User: The target is a PIN domain-containing protein from Cyanobacteriota.

Target sequence: MRVLLDTNIILDFFLERKPFFEDVCKLFDAIADEQVAGFVTASSITDIFYICRRQTQSLEEAKQLLITTLSLLEICPVDYSILEIALKSGLADFEDAVQIACAEAQNLDAIITRNPKDFRTTRIAVLSTHQIVEQLKDDI

Starting minibinder: QKPRKEIKKLLLRLPKIKFLFKSYKKEDDDVNNKDAEDALKVAKTLIEKFLEDPGSGYLSLLEVDFFREVYEKIEEALEFLEKKRQN

Co-folded model of the target and the binder:
Amino acid sequence: MRVLLDTNIILDFFLERKPFFEDVCKLFDAIADEQVAGFVTASSITDIFYICRRQTQSLEEAKQLLITTLSLLEICPVDYSILEIALKSGLADFEDAVQIACAEAQNLDAIITRNPKDFRTTRIAVLSTHQIVEQLKDDI
Amino acid sequence: QKPRKEIKKLLLRLPKIKFLFKSYKKEDDDVNNKDAEDALKVAKTLIEKFLEDPGSGYLSLLEVDFFREVYEKIEEALEFLEKKRQN
Repeated sequence: MRVLLDTNIILDFFLERKPFFEDVCKLFDAIADEQVAGFVTASSITDIFYICRRQTQSLEEAKQLLITTLSLLEICPVDYSILEIALKSGLADFEDAVQIACAEAQNLDAIITRNPKDFRTTRIAVLSTHQIVEQLKDDI
Repeated sequence: QKPRKEIKKLLLRLPKIKFLFKSYKKEDDDVNNKDAEDALKVAKTLIEKFLEDPGSGYLSLLEVDFFREVYEKIEEALEFLEKKRQN
């Protein structure tokens, strides 16, 4: 199973943000065990670094987050082609449009987000952390 | 690539290990000393294993530099805890 993690999923893990932290720990355990191939967009990486540095007041912690993310997750590039596809999609939330374009370009199975109901859906499945954790129990 | 799984698992546990770096000098932490020391020794041993042959291709250059930095911090914490126990 190959999945794109939105920015908040990664921050929920690293900043231990409740109530999401418990399920996101199980997801990251599955990624480390290579049961799940986790992906993140290049643009999300810069956002994650900025938010972590601001919230922790620590460049060192933001660097550690970045190194861990680069080691655990595959990076989806965001180039002119991805931006063009995202713009032409007509979605009002451009960040969501970029994530969908990236997930389609990499033939990913799902996008993982806090609230799938709030995410504009495409042909790619949109799952919460809880939903993917439940699916992993069935596979085990 | 079993070493990569161990590396990823250590990376997931680093926030807990990092808490030990920040707390080992605090006097108000009752949990301490033996459990913290044992956890740091386990982490030290794993990092030594990863760094033993960096040319093997298991670690990126970024990961090598990062683990060397973590290793130095672990050694500093263990030296402090050893001296504290001797007093």

Every structure and every effect on binding here comes from computation, not experiment.

Would you keep or drop a binder variant with threonine in place of Arg4 and asparagine in place of Lys73?

Model: Drop it; predicted binding suffers. In the starting binder, Arg4 on helix 1 hydrogen-bonds to the backbone of target Ser71, and Lys73 on helix 4 forms a salt bridge with target Glu60. The variant cannot be placed reliably on the target, but shorter, neutral side chains would plausibly lose both links.

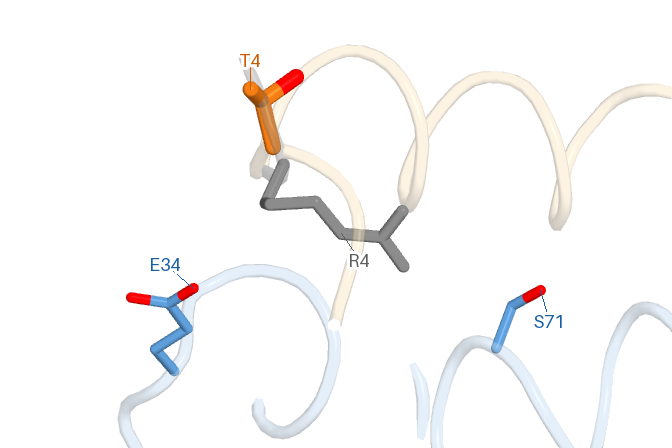
Threonine (orange) in place of binder Arg4 (gray), with target Glu34 and Ser71 in blue. Throughout, dashed lines are the polar contacts of just the one model drawn; the text counts only contacts that most of the models share.

User: Would tyrosine in place of Leu11 and lysine in place of Leu12 help or hurt the interaction?

Model: Hurt, and badly, the predictions say. On binder helix 1, Leu11 only grazes the target, while Leu12 nestles among target Phe13, Phe28, Ala32 and Leu72. No dependable bound structure emerges, though putting a charge into that hydrophobic patch is a likely cost.

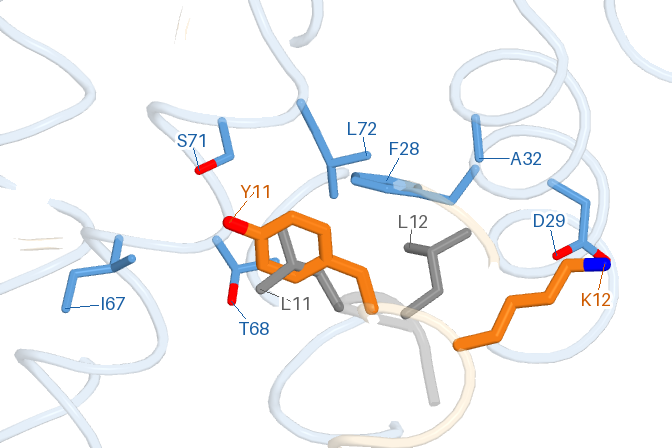
Lysine and tyrosine in place of binder Leu12 and Leu11, overlaid on the earlier pose, with target residues including Phe28, Ala32 and Leu72.

User: Tell me whether methionine in place of Leu11 and tyrosine in place of Phe66 affect binding.

Model: They seem to: predicted binding improves, and this becomes the running best. Met11 rests against target Thr68 and Ser71, which leucine hardly reached, perhaps thanks to its longer, flexible chain. Tyr66 on helix 4 keeps the old ring's contacts with target Gln64 and Ile67. Binder Arg4, Lys5 and Glu63 also gain contacts, and neither mutation can take sole credit.

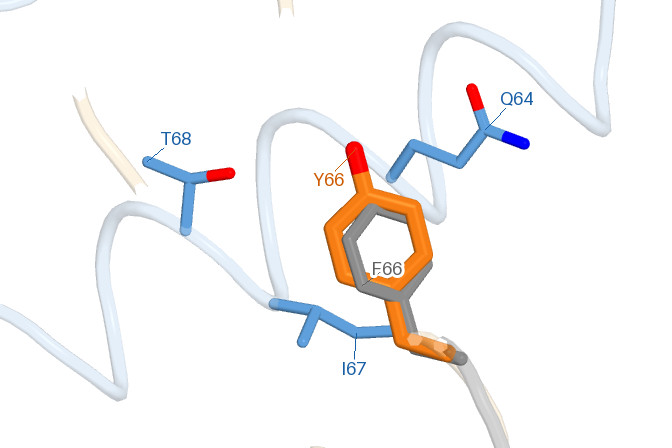
Tyrosine in place of binder Phe66, with target Gln64, Ile67 and Thr68.

User: Take proline in place of Arg4, arginine in place of Lys5, and asparagine in place of both Lys18 and Glu63. How does that rank against the running best?

Model: The running best is predicted to bind more strongly. Pro4 gives up the hydrogen bonds to target Ser71, and Asn18 on helix 1 loses a salt bridge to target Glu61 and a hydrogen bond to target Gln64. Arg5 touches target Asp33 but not Glu34, while Asn63 still bonds to target Ser71. New contacts from binder Lys2 and Pro3 apparently fail to compensate.

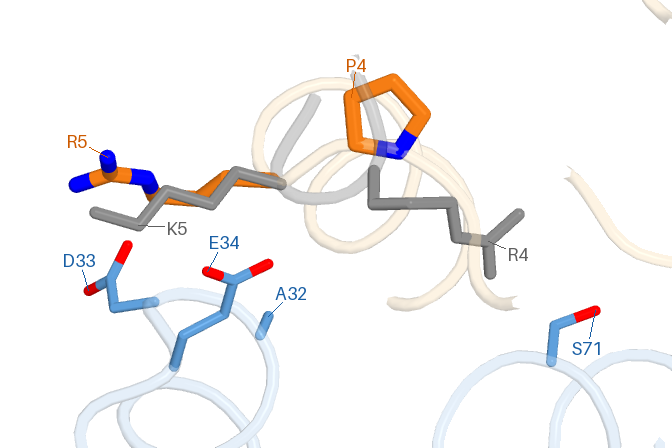
Arginine and proline in place of binder Lys5 and Arg4, with target Ala32, Asp33, Glu34 and Ser71.

User: Does tyrosine in place of both Arg4 and Glu69 improve recognition of the target?

Model: No, modelled recognition worsens sharply. Replacing Glu69 on helix 4 removes a negative charge near target Glu60, but the variant also sacrifices the arginine that bonds to target Ser71. Its placement is uncertain, so what either ring does is unknown.

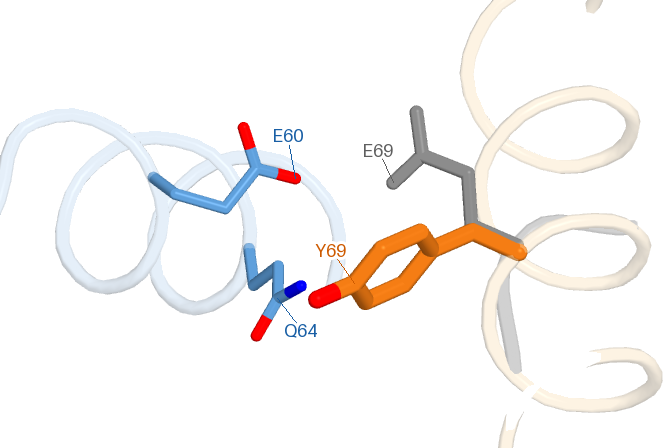
Tyrosine in place of binder Glu69, overlaid on the earlier pose, with target Glu60 and Gln64.

User: Would you keep or drop alanine in place of Met11, glutamine in place of Leu12, threonine in place of Lys18 and isoleucine in place of Leu62?

Model: Drop them; binding is expected to suffer. In the running best, Met11 lies against target Thr68 and Ser71, Leu12 covers the hydrophobic patch, Lys18 pairs with target Glu61, and Leu62 on helix 4 meets target Ile67. The variant has no trustworthy pose, but a smaller residue at 11 and a polar one at 12 could both weaken nonpolar contact.

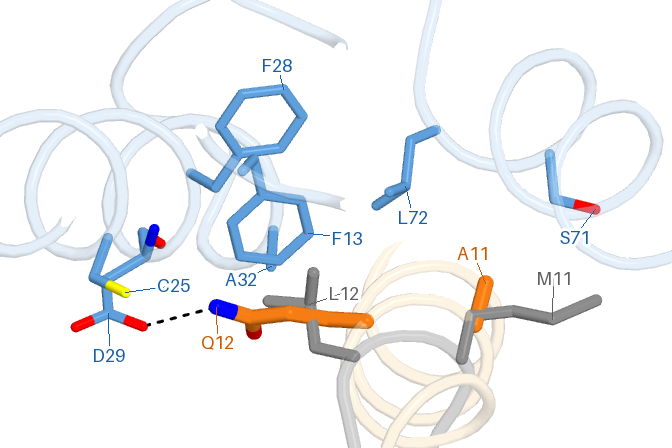
Glutamine and alanine in place of binder Leu12 and Met11, with target residues including Phe13, Phe28 and Ser71.

User: Would alanine in place of Lys8 and isoleucine in place of Leu12 help or hurt?

Model: Hurt, by a wide predicted margin. Lys8 on helix 1 lies along target Ala32 and Leu72 and forms a salt bridge with target Glu34, which alanine cannot do. Isoleucine stays hydrophobic but branches nearer the backbone and may fit the patch less well. Both explanations are inferences, since the bound arrangement is unresolved.

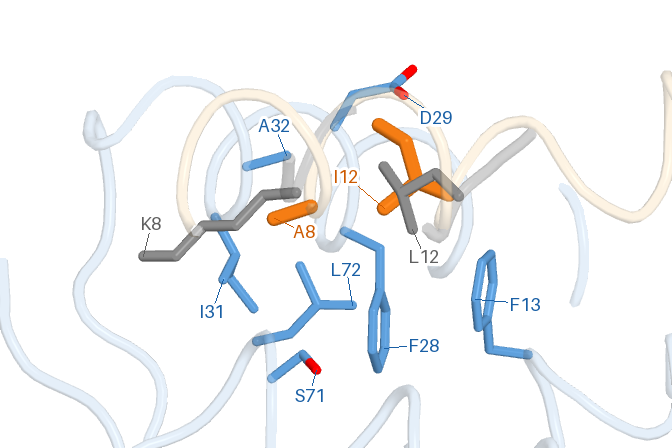
Isoleucine and alanine in place of binder Leu12 and Lys8, with target residues including Phe28, Ala32 and Leu72.

User: Tell me whether leucine in place of Phe19 and tyrosine in place of Val64 affect binding.

Model: They seem to: computed binding improves, so both join the running best. Neither position 19 on helix 1 nor position 64 on helix 4 touches the target consistently, before or after, and binder Arg4 even loses a hydrogen bond to target Ser71. The contacts do not explain this gain.

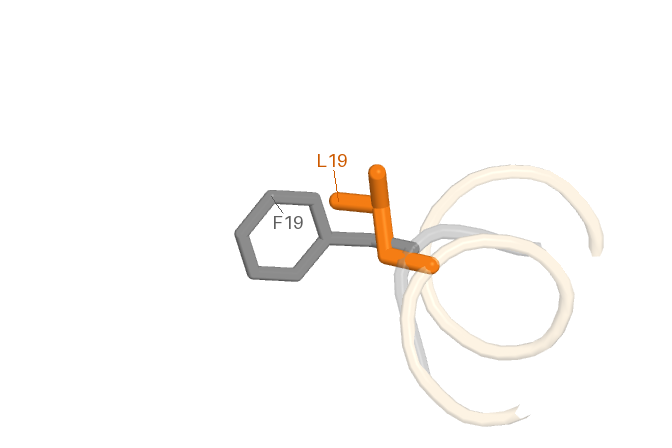
Leucine in place of binder Phe19, with no target residue near enough to draw.

User: Rank tyrosine in place of Ile7, together with arginine in place of Glu69, against the running best.

Model: The running best is predicted to bind far more strongly. Its Ile7 on helix 1 just brushes target Ser71, and its Glu69 hydrogen-bonds to target Gln64 despite sitting near target Glu60. Arginine looks complementary to that acid, yet no reliable complex results. Losing the hydrogen bond or crowding position 7 could be responsible.

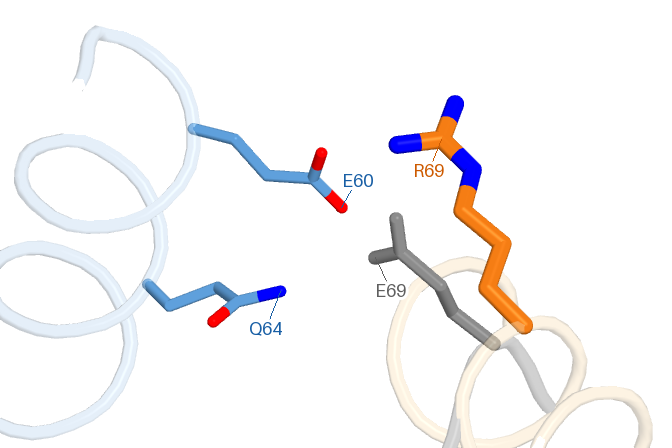
Arginine in place of binder Glu69, overlaid on the earlier pose, with target Glu60 and Gln64.

User: Does recognition improve with arginine in place of Lys5, glutamine in place of Lys9, alanine in place of Pro15 and phenylalanine in place of Ile74?

Model: Yes, predicted recognition improves, and all four are carried forward. Arg5 keeps the contacts with target Asp33 and Glu34. Gln9 trades a salt bridge to target Asp33 for a hydrogen bond and leans on target Ala32. Ala15 reaches target Phe13, where proline had no lasting contact, while Phe74 on helix 4 stays out of the interface.

Removing proline may let helix 1 settle differently: binder Lys16 now pairs with target Asp29, and binder Leu19 meets target Phe13. Meanwhile, binder Leu12 exchanges target Leu72 for Asp29, and binder Lys18 loses its salt bridge. No single mutation's contribution is isolated.

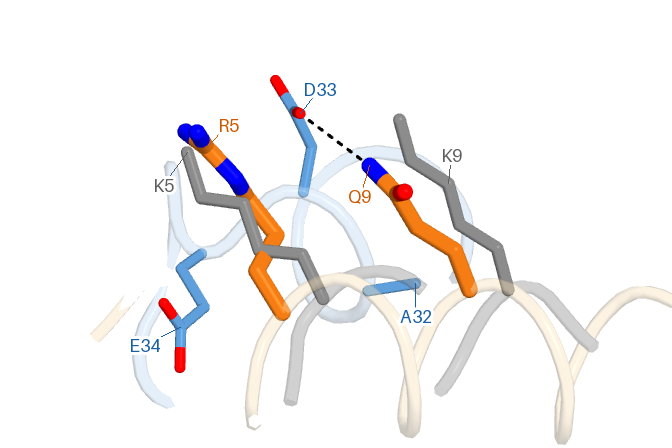
Arginine and glutamine in place of binder Lys5 and Lys9, with target Ala32, Asp33 and Glu34.

User: Would you keep or drop phenylalanine in place of Arg5 with tyrosine in place of Leu12?

Model: Drop them; modelled binding suffers greatly. Phe5 still touches target Asp33 and Glu34. Tyr12 keeps leucine's partners, adds target Leu72 and hydrogen-bonds to target Cys25 and Asp29, although binder Arg4 and Met11 let go of target Ser71. Added contacts need not mean a better fit: the larger ring may shift the helix, and Phe5 offers no charge to its acidic neighbours.

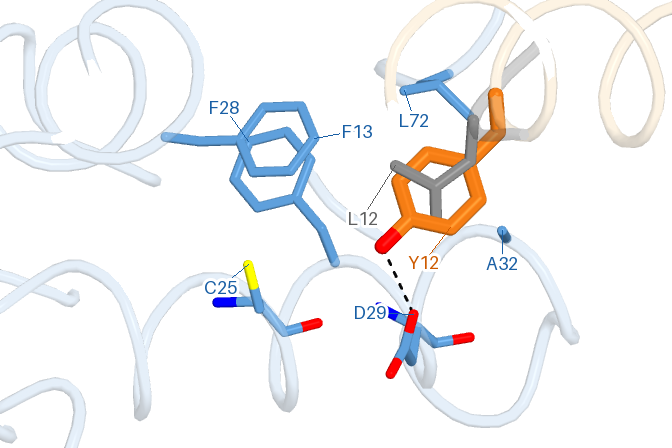
Tyrosine in place of binder Leu12, with target residues including Phe13, Cys25, Phe28 and Asp29.

User: Would phenylalanine in place of Leu12 and glycine in place of Leu62 help or hurt?

Model: Hurt severely, according to the prediction. Phe12 touches the same target residues as leucine, but Gly62 scarcely reaches target Ile67 and may loosen helix 4. Binder Arg5 also parts from target Asp33, and binder Lys16 loses its salt bridge to target Asp29, so either helix could be the source of the trouble.

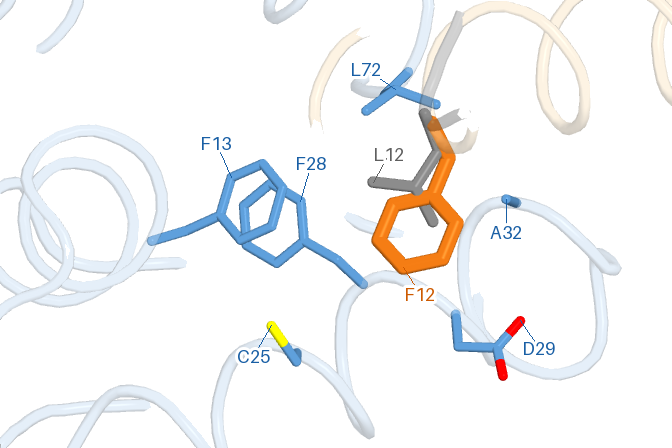
Phenylalanine in place of binder Leu12, with target residues including Phe13, Phe28, Asp29 and Ala32.

User: Tell me whether binding changes with lysine in place of Arg5, glutamine in place of Lys8, methionine in place of Leu12 and valine in place of Tyr66.

Model: It seems to: predicted binding weakens a great deal. The new contacts cannot be read with confidence. However, glutamine cannot reproduce Lys8's salt bridge to target Glu34, and valine probably covers less of target Gln64 and Ile67 than a ring does. The milder mutations at 5 and 12 may contribute too.

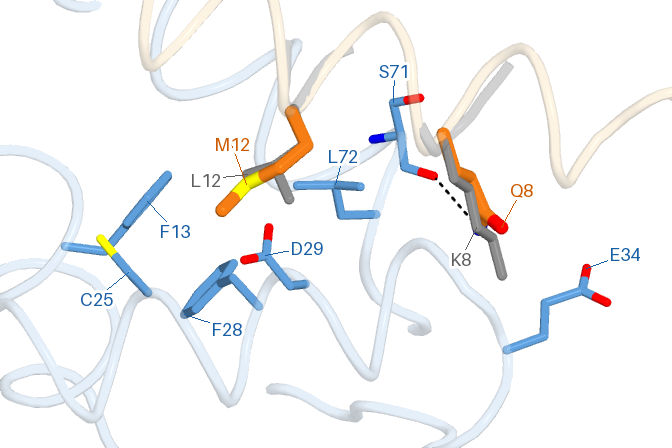
Methionine and glutamine in place of binder Leu12 and Lys8, with target residues including Phe13, Phe28 and Glu34.

User: How does tyrosine in place of Arg5, with leucine in place of Gln9, rank against the running best?

Model: The running best is expected to bind much more strongly. Its Arg5 lies against target Asp33 and Glu34, and its Gln9 hydrogen-bonds to that same aspartate. The variant finds no convincing position, possibly because this acidic edge is left with one less positive charge and a leucine that cannot bond to it.

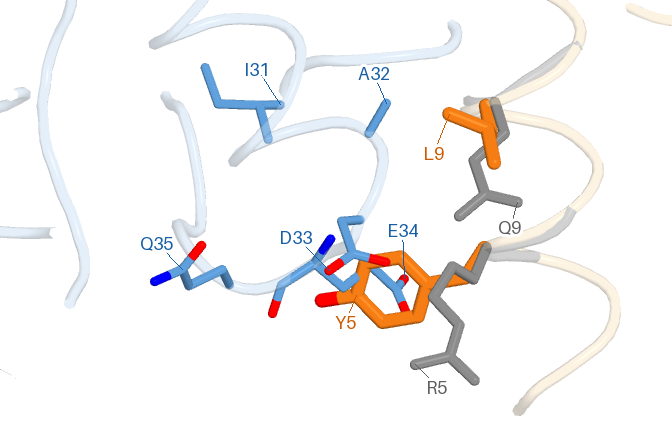
Tyrosine and leucine in place of binder Arg5 and Gln9, overlaid on the earlier pose, with target residues including Ala32, Asp33 and Glu34.

User: Do tyrosine in place of Leu62 and aspartate in place of Glu69 confer better recognition?

Model: No, computed recognition worsens. Tyr62 only skims target Ile67, where leucine sat snugly. The shorter Asp69 withdraws from the like charge of target Glu60 but finds no steady partner. The lost packing may outweigh any relief from repulsion.

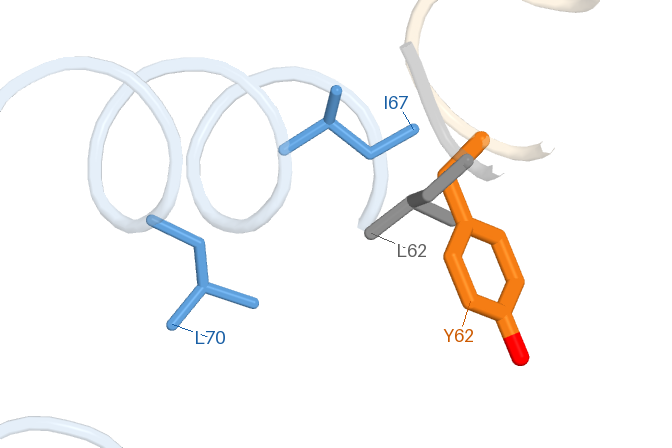
Tyrosine in place of binder Leu62, with target Ile67 and Leu70.

User: Would you keep or drop tryptophan in place of Tyr66 with aspartate in place of Lys73?

Model: Keep them; predicted binding improves, making this the running best. Trp66 retains the packing against target Gln64 and Ile67 and adds hydrogen bonds to the target's Thr68 and Gln64 backbone. Asp73 hydrogen-bonds to target Gln64, which lysine only grazed, although it sits near the like charge of target Glu60.

Elsewhere, binder Lys16 gains target Cys25, while binder Arg4 and Ala15 lose contacts. The new hydrogen bonds plausibly outweigh those costs, but the credit belongs to the pair.

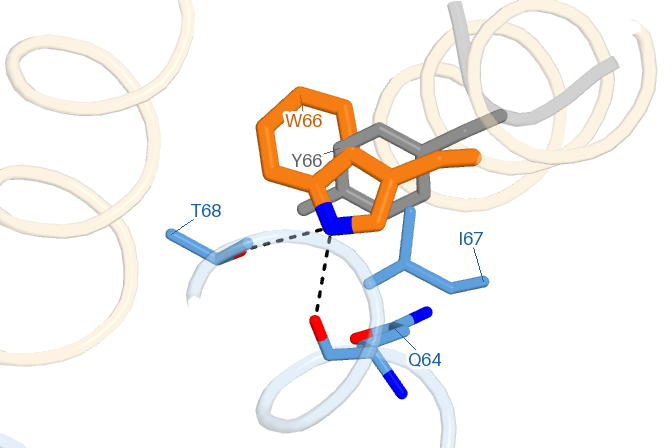
Tryptophan in place of binder Tyr66, with target Gln64, Ile67 and Thr68.

User: Would tyrosine in place of both Arg5 and Lys8 help or hurt?

Model: Hurt, with a large predicted loss. Two positive charges disappear from beside target Asp33 and Glu34, including the one that forms a salt bridge with the glutamate. Poorer charge matching is a reasonable guess, though the variant's structure on the target is too uncertain to confirm it.

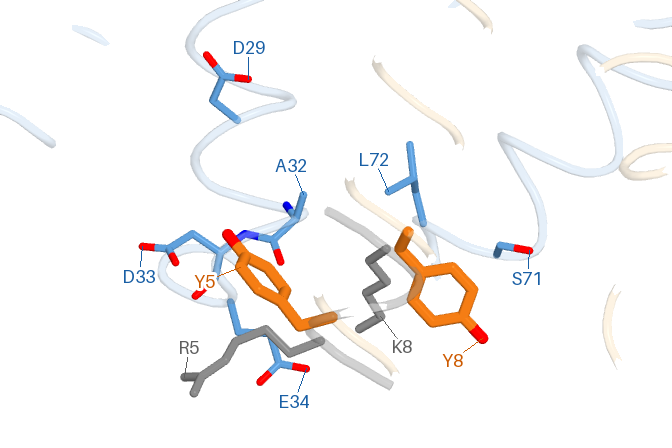
Tyrosines in place of binder Lys8 and Arg5, overlaid on the earlier pose, with target residues including Asp33, Glu34 and Leu72.

User: Tell me whether glycine in place of Met11 and valine in place of Leu62 affect binding.

Model: They seem to: modelled binding weakens drastically. In the running best, Met11 rests on target Ile67 and Ser71, whereas Gly11 merely brushes target Thr68. Val62 still meets target Ile67. Binder Arg4 and Ala15 regain contacts, but binder Trp66 loses its hydrogen bonds, suggesting that the smaller residues alter how the helices sit.

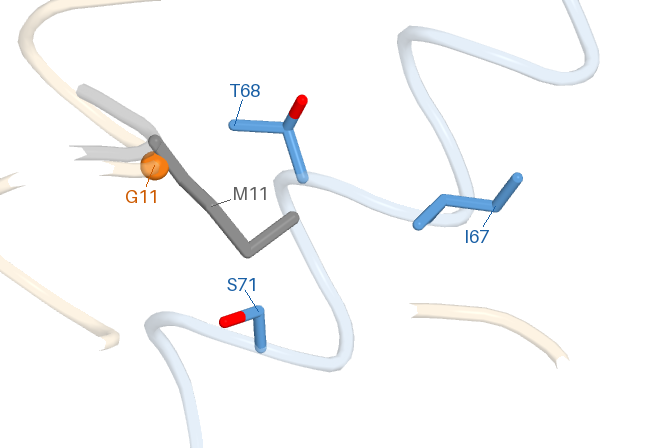
Glycine in place of binder Met11, with target Ile67, Thr68 and Ser71.

User: Which design is best overall, and what does this target want from a binder?

Model: The best is the variant that introduces Trp66 and Asp73, also carrying Arg5, Gln9, Met11, Ala15, Leu19, Tyr64 and Phe74. It is predicted to bind far better than the start, with a confidently modelled interface.

Its sequence: QKPRREIKQLMLRLAKIKLLFKSYKKEDDDVNNKDAEDALKVAKTLIEKFLEDPGSGYLSLLEYDWFREVYEDFEEALEFLEKKRQN

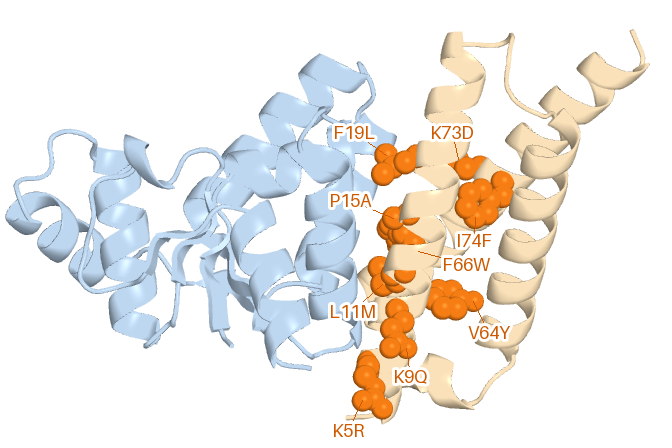
The whole final complex, with the target pale blue, the binder pale orange and side chains that differ from the start as orange spheres.

On binder helix 1, the predictions favor leucine at 12 against target Phe13, Phe28 and Ala32. Every variant replacing it fares worse, though always alongside other mutations. Binder Leu19 extends that contact to target Phe13 and Phe21, binder Met11 reaches target Ile67 and Ser71, and alanine at 15 probably suits the helix better than proline. Around this core, they favor positive or hydrogen-bonding side chains, with binder Arg5, Lys8, Gln9 and Lys16 facing target Asp29, Asp33 and Glu34.

On helix 4, they favor Leu62 against target Ile67 and a large aromatic that can donate a hydrogen bond, Trp66, over target Gln64, Ile67 and Thr68. Binder Glu63 and Asp73 add hydrogen bonds to target Ser71 and Gln64, respectively.

With the caution that no mutation appears alone, the predictions argue against aromatics at binder positions 5 and 8, charged, polar or bulkier residues at 12, and small ones at 11, 62 or 66. They also give no support to replacing binder Glu69 merely because a like charge lies nearby.